# Fitting an antibody around an acidic loop

An aspartate sits in a short loop between two strands of a Mop domain-containing protein, its negative charge surrounded by valines and a methionine. This patch is the target for a series of antibody Fv variants.

Target sequence: MEMQISGRNKIPGKITEIVVGDVMAKVVMEGPGGTELVAVITSDAVKELGLSVGKEVQALIKATEIMVIAK

Starting design: VH: QVQLVQSGAEVKKPGSSVKVSCKASGGTSTFYRDSWVRQAPGQGLEYLGEVLPDFGLINYNKKFKGRVTITADKSTSTAYMELSSLRSEDTAVYYCAREEFTRDGNAGSSEYWGQGTMVTVSS VL: DVVMTQSPLSLPVTLGQPASISCRSSQSLLDSDIGVSLNWFQQRPGQSPRRLIHKISNRASGVPDRFSGSGSGTDFTLKISRVEAEDVGVYYCMQLTPHFQTFGQGTKLEIK

All structures here are computer models, and every outcome is a prediction from scoring them, not a measurement.

Antibody residues carry the label VH or VL and are numbered sequentially along each chain; unlabelled residues belong to the target. At the start, VL side chains gather around the aspartate, Asp22, while CDR-H3 runs along the strand leading up to it. Each round edits the best design so far, called the parent.

## 1. What does VL S37L do beside the loop?

Prediction: The variant ranks worse. VL Ser37 in CDR-L1 only grazes Asp22 and Val23, and leucine yields no reliable pose. A larger, nonpolar group may be hard to accommodate so near the charge.

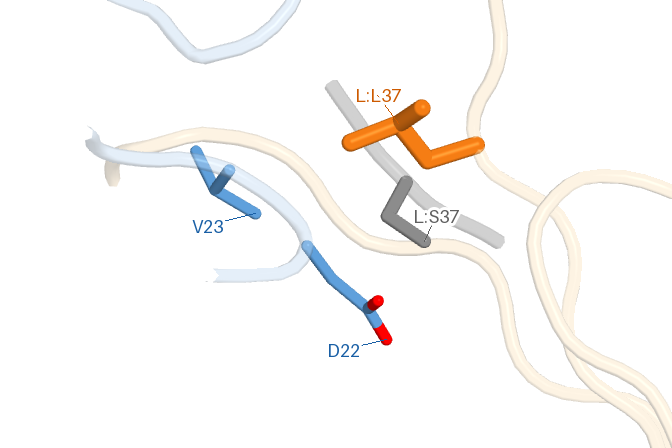
VL S37L near Asp22 and Val23, with the old side chain gray, the new one orange and target residues blue. These views use one predicted model apiece and draw its polar contacts as dashes; the text goes by what most predictions agree on, which may be fewer bonds.

## 2. How does VL G35Y fare?

Prediction: It scores below the parent. VL Gly35, also in CDR-L1, lies at the fringe of Val23, Thr42 and Asp44. The tyrosine variant cannot be placed with confidence, perhaps because this loop needs glycine's small size or flexibility.

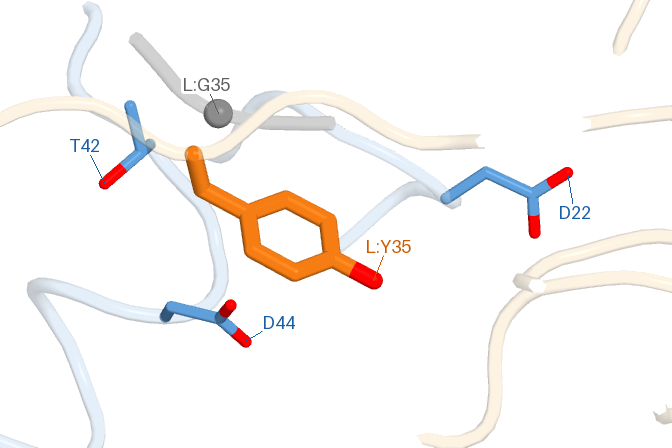
VL G35Y with target Asp22, Thr42 and Asp44.

## 3. What follows from VH T102F?

Prediction: The modelled interface deteriorates. VH Thr102 in CDR-H3 pairs with Val20 through a backbone-to-backbone hydrogen bond. Phenylalanine could in principle keep that bond, yet no dependable pose emerges, so the ring may disturb the loop's shape.

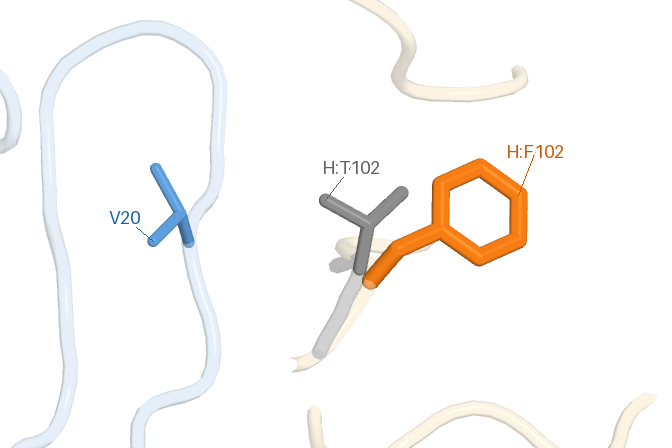
VH T102F laid onto the parent's pose, beside target Val20.

## 4. Does the extra carbon of VL V36I matter?

Prediction: The ranking is about the same, and the parent stays. VL Val36 in CDR-L1 skims Val23, and isoleucine merely adds a glancing approach to Asp44. Elsewhere, VH Phe31 loses contact with Glu17.

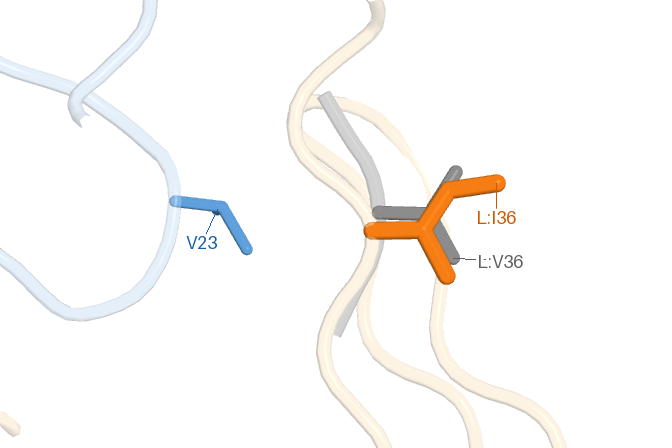
VL V36I next to target Val23.

## 5. What happens with VL L96H in CDR-L3?

Prediction: This design ranks better and becomes the parent. VL Leu96 rests against Asp22 and Val23; histidine keeps that packing and adds a hydrogen bond to Asp22. A polar ring plausibly suits the carboxylate better than a hydrocarbon does.

Other contacts shift too. VH Phe55 reaches Val38, VH Phe31 leaves Glu17, and the salt bridges from VH Asp54 to Lys26 and VL Arg51 to Asp22 disappear.

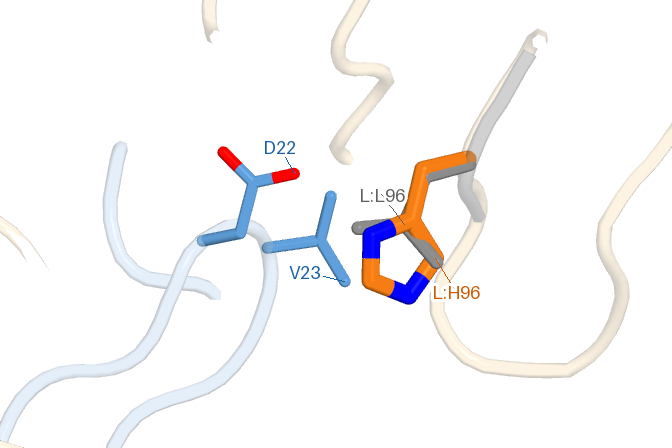
VL L96H with target Asp22 and Val23.

## 6. How does VH T102F behave in the new parent?

Prediction: It ranks far worse. Threonine still makes its backbone bond to Val20 in the parent, and phenylalanine again leaves the pose uncertain. The change in VL has not made the ring acceptable here.

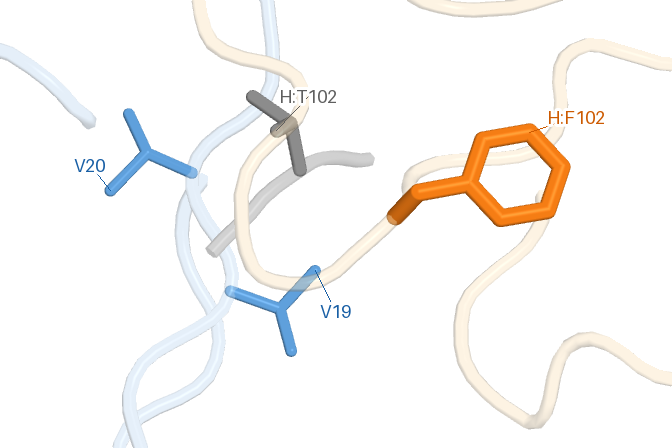
VH T102F beside target Val19 and Val20.

## 7. What is the effect of VH F101L?

Prediction: Computed affinity decreases. VH Phe101 in CDR-H3 spreads across Val19, Val20, Gly21 and Met24. With leucine the antibody sits differently, and the side chain only brushes Val20, Gly21 and Asp22. The broad ring probably helps seat the antibody on this surface.

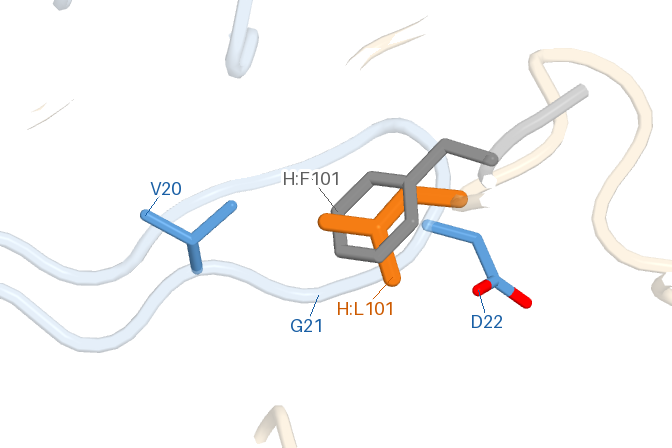
VH F101L with target Val20, Gly21 and Asp22, the parent laid onto the new pose.

## 8. What does a positive charge from VH F31R bring?

Prediction: The variant scores far below the parent. VH Phe31 in CDR-H1 leans on Val19 and Lys26, whereas arginine gives no trustworthy pose. Its charge may be unwelcome beside the lysine, though losing the ring could be enough.

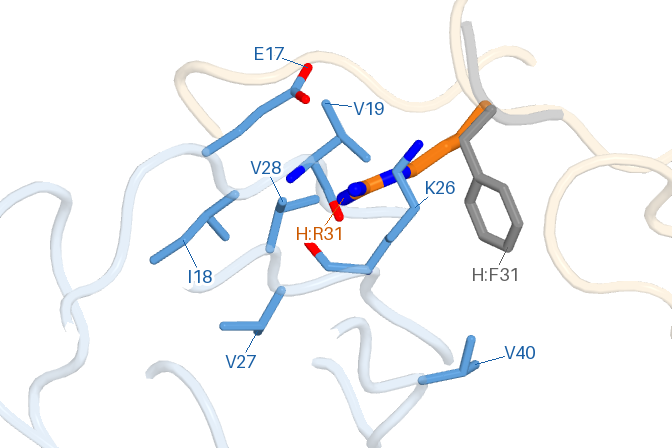
VH F31R on the parent's pose, among target Glu17, Ile18, Val19, Lys26 and Val40.

## 9. Where does VH T102W rank?

Prediction: Far below the parent. With tryptophan, no convincing complex forms in which to look for threonine's backbone bond to Val20. Together with the phenylalanine results, this suggests that bulky aromatics interfere with the close approach of the backbones.

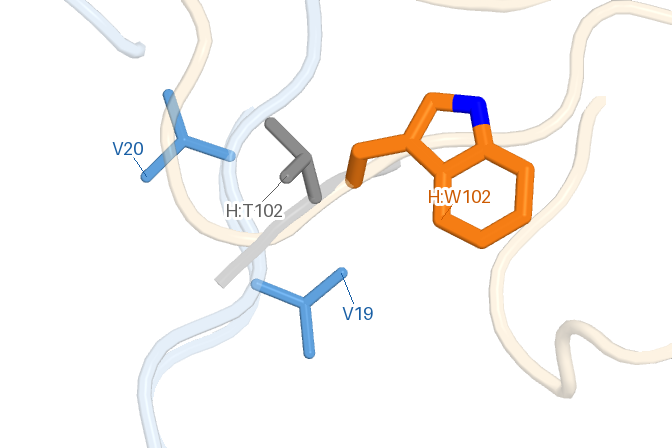
VH T102W alongside target Val19 and Val20.

## 10. How does VL H96K suit the aspartate?

Prediction: The modelled interface deteriorates sharply. VL His96 hydrogen-bonds to Asp22 and packs against it and Val23. Lysine offers a complementary charge but finds no reliable pose, suggesting that shape and bond geometry count for more here.

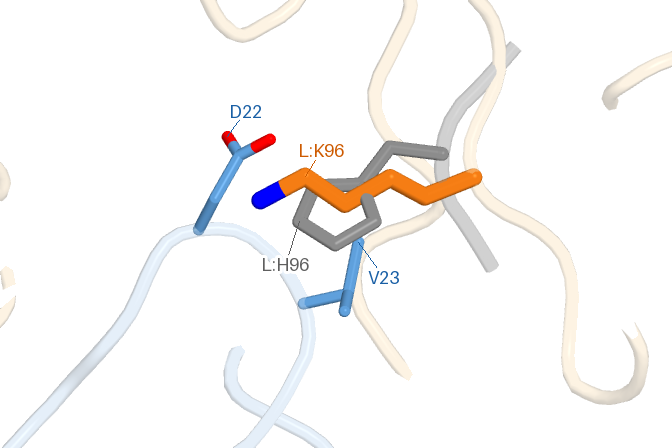
VL H96K on the parent's pose, with target Asp22 and Val23.

## 11. What comes of VH R103L?

Prediction: Expected affinity decreases greatly. VH Arg103 in CDR-H3 lies against Glu17 and Val19 and forms a salt bridge with the glutamate. Leucine cannot make that bridge, which may be why its pose is unresolved.

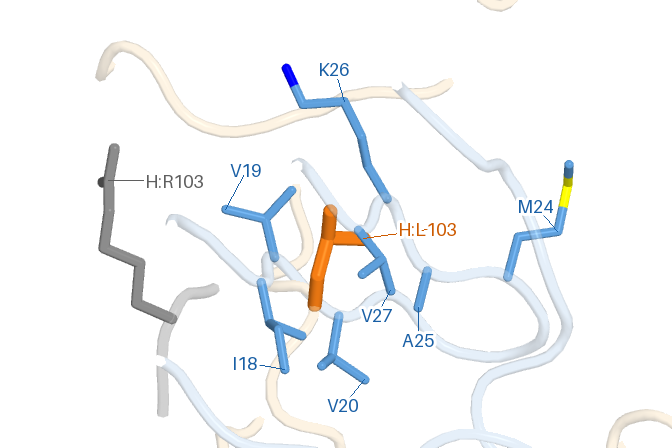
VH R103L on the parent's pose, near target Ile18, Val19, Val20 and Lys26.

## 12. What does VL N39R change?

Prediction: The design ranks worse. VL Asn39 in CDR-L1 hydrogen-bonds to Asp22, while arginine packs against it and forms a salt bridge. VL His54 and VL Lys55 also close in on Asp22.

However, VH Phe55 loses Val38, VH Phe101 loses Met24 and VH Ser109 loses Gly21. The local gain appears to cost too much VH packing.

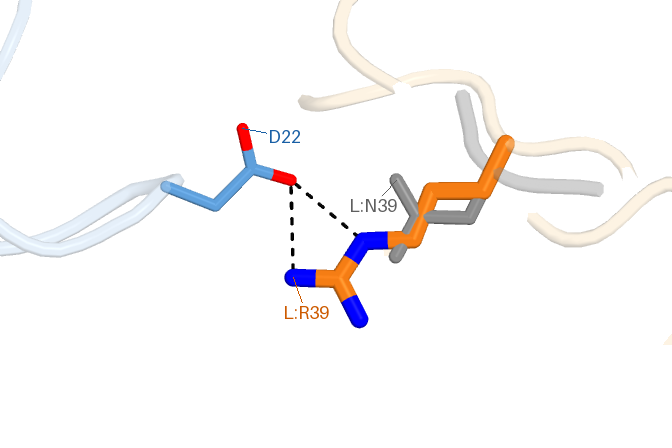
VL N39R beside target Asp22.

## 13. How does VH R103M compare with the parent?

Prediction: It scores far below. Methionine is long and flexible like arginine but cannot form the salt bridge to Glu17, and the pose is again in doubt. Both nonpolar replacements point to the charge as important.

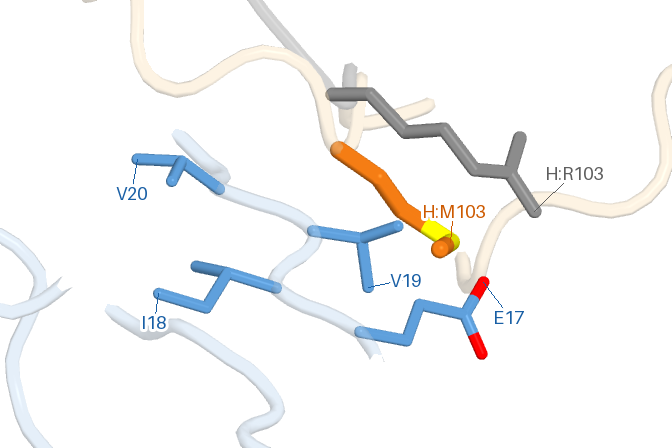
VH R103M on the parent's pose, along target Glu17, Ile18, Val19 and Val20.

## 14. What happens when VH G105I adds a side chain?

Prediction: The modelled interface improves greatly, and the edit is carried forward. VH Gly105 in CDR-H3 hardly reaches Val20, but isoleucine settles against Ile18 and Val46. Covering this additional hydrophobic surface is the likely benefit. Meanwhile VH Phe55 trades Val38 for Met24, and VL His54 loses its hydrogen bond to Asp22.

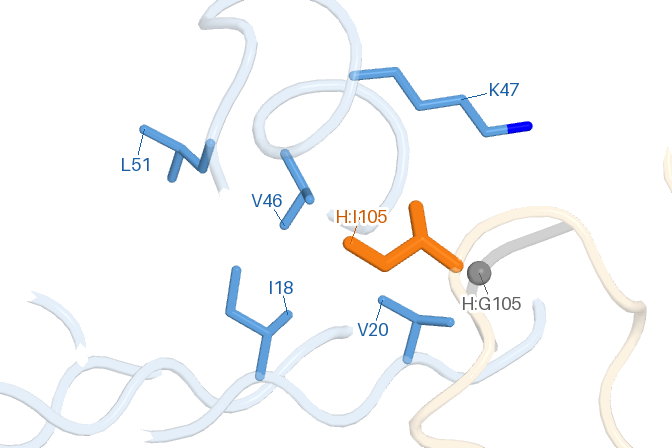
VH G105I with target Ile18, Val20, Val46, Lys47 and Leu51.

## 15. What does a different ring, VL H96Y, do?

Prediction: It ranks worse. Tyrosine keeps the contact with Val23 but gives up histidine's packing and hydrogen bond with Asp22. VL His54 picks up those interactions with the aspartate, apparently without making up the difference.

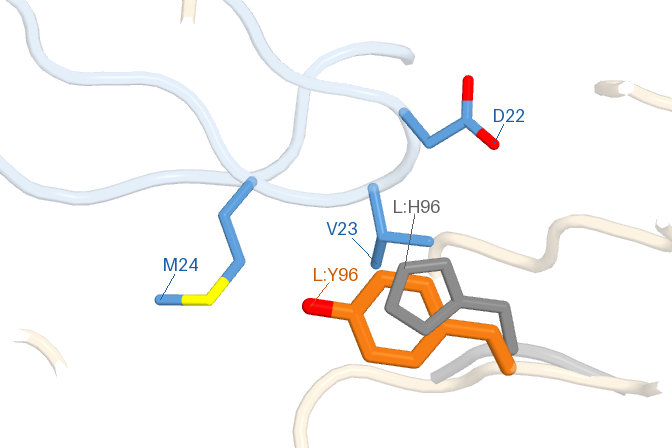
VL H96Y near target Asp22, Val23 and Met24.

## 16. How does the interface respond to VH F55V?

Prediction: Modelled affinity increases, making this the new parent. VH Phe55 in CDR-H2 touches Met24, Lys26 and Val40; valine retains only Val40. VH Phe101 gains Ala25, while VH Ile105 loses Val46. The smaller residue may let its neighbours settle, but the contacts do not clearly explain the gain.

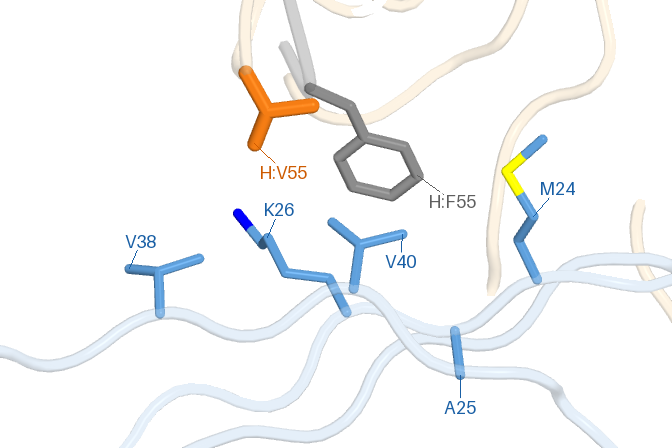
VH F55V with target Met24, Ala25, Lys26, Val38 and Val40.

## 17. Does VH I105M shift the ranking?

Prediction: It scores about level, so isoleucine stays. In this parent VH Ile105 rests on Val20, and methionine extends to Ile18 and Val46 as well. Either hydrophobic side chain seems to serve, with no evident reward for the wider reach.

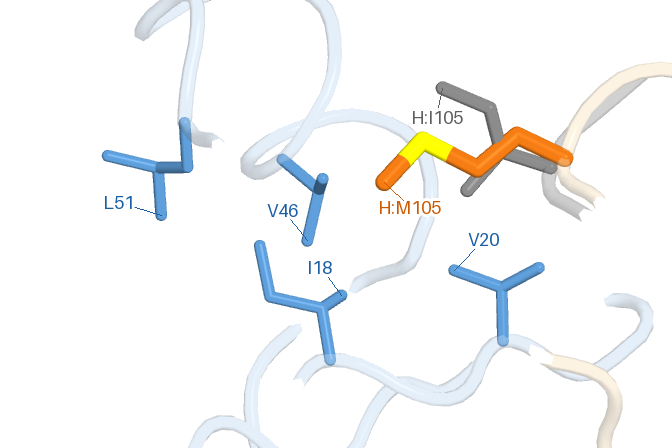
VH I105M among target Ile18, Val20, Val46 and Leu51.

## 18. What is the result of VH F31S?

Prediction: The variant ranks far worse. Phenylalanine's packing against Val19 and Lys26 gives way to an uncertain pose. Since small, neutral serine and long, charged arginine both fare poorly, the missing hydrophobic ring is the simplest shared explanation.

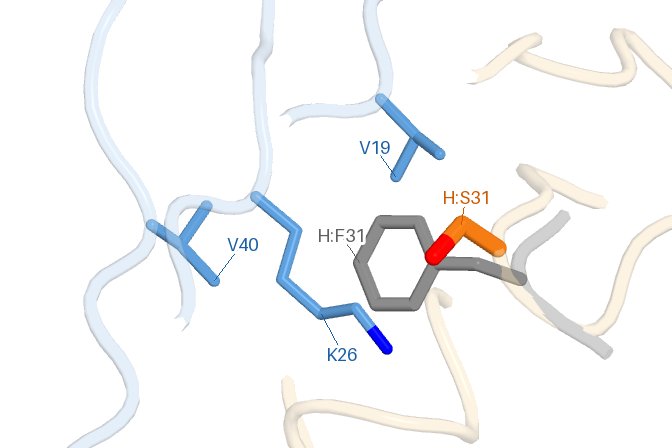
VH F31S on the parent's pose, with target Val19, Lys26 and Val40.

## What this target wants from a binder

The best design comes from round 16. It combines VL L96H, VH G105I and VH F55V, ranks far better than the start and has a confidently modelled interface.

Final design: VH: QVQLVQSGAEVKKPGSSVKVSCKASGGTSTFYRDSWVRQAPGQGLEYLGEVLPDVGLINYNKKFKGRVTITADKSTSTAYMELSSLRSEDTAVYYCAREEFTRDINAGSSEYWGQGTMVTVSS VL: DVVMTQSPLSLPVTLGQPASISCRSSQSLLDSDIGVSLNWFQQRPGQSPRRLIHKISNRASGVPDRFSGSGSGTDFTLKISRVEAEDVGVYYCMQHTPHFQTFGQGTKLEIK

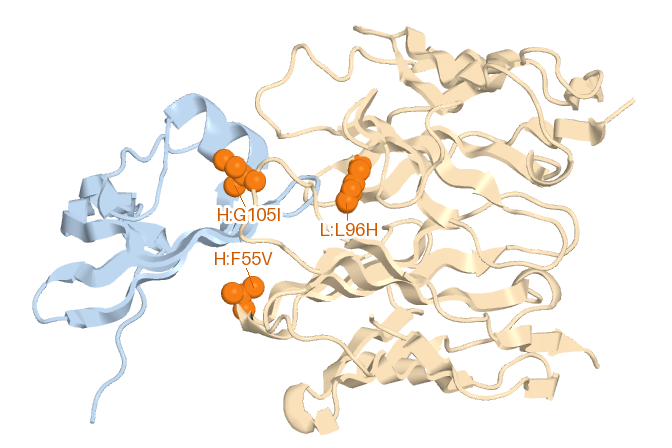
The final complex, with the target pale blue, the antibody pale orange and side chains that differ from the start as orange spheres.

Around Asp22, the predictions favor compact hydrogen-bonding side chains: VL Ser37, VL Asn39 and VL His96. Lysine at VL 96 and arginine at VL 39 both rank worse despite their complementary charge. The final salt bridges lie farther out, joining VH Arg103 to Glu17, VH Asp54 to Lys26 and VL Lys55 to Asp44. Of these antibody residues only the arginine is varied, and nonpolar replacements score far below it.

Along the strands, the predictions favor phenylalanine at VH 31 and VH 101, isoleucine or methionine at VH 105, and valine over phenylalanine at VH 55. They also favor keeping VH Thr102, whose backbone pairs with Val20, and avoiding bulky replacements there or at VL 35 and VL 37.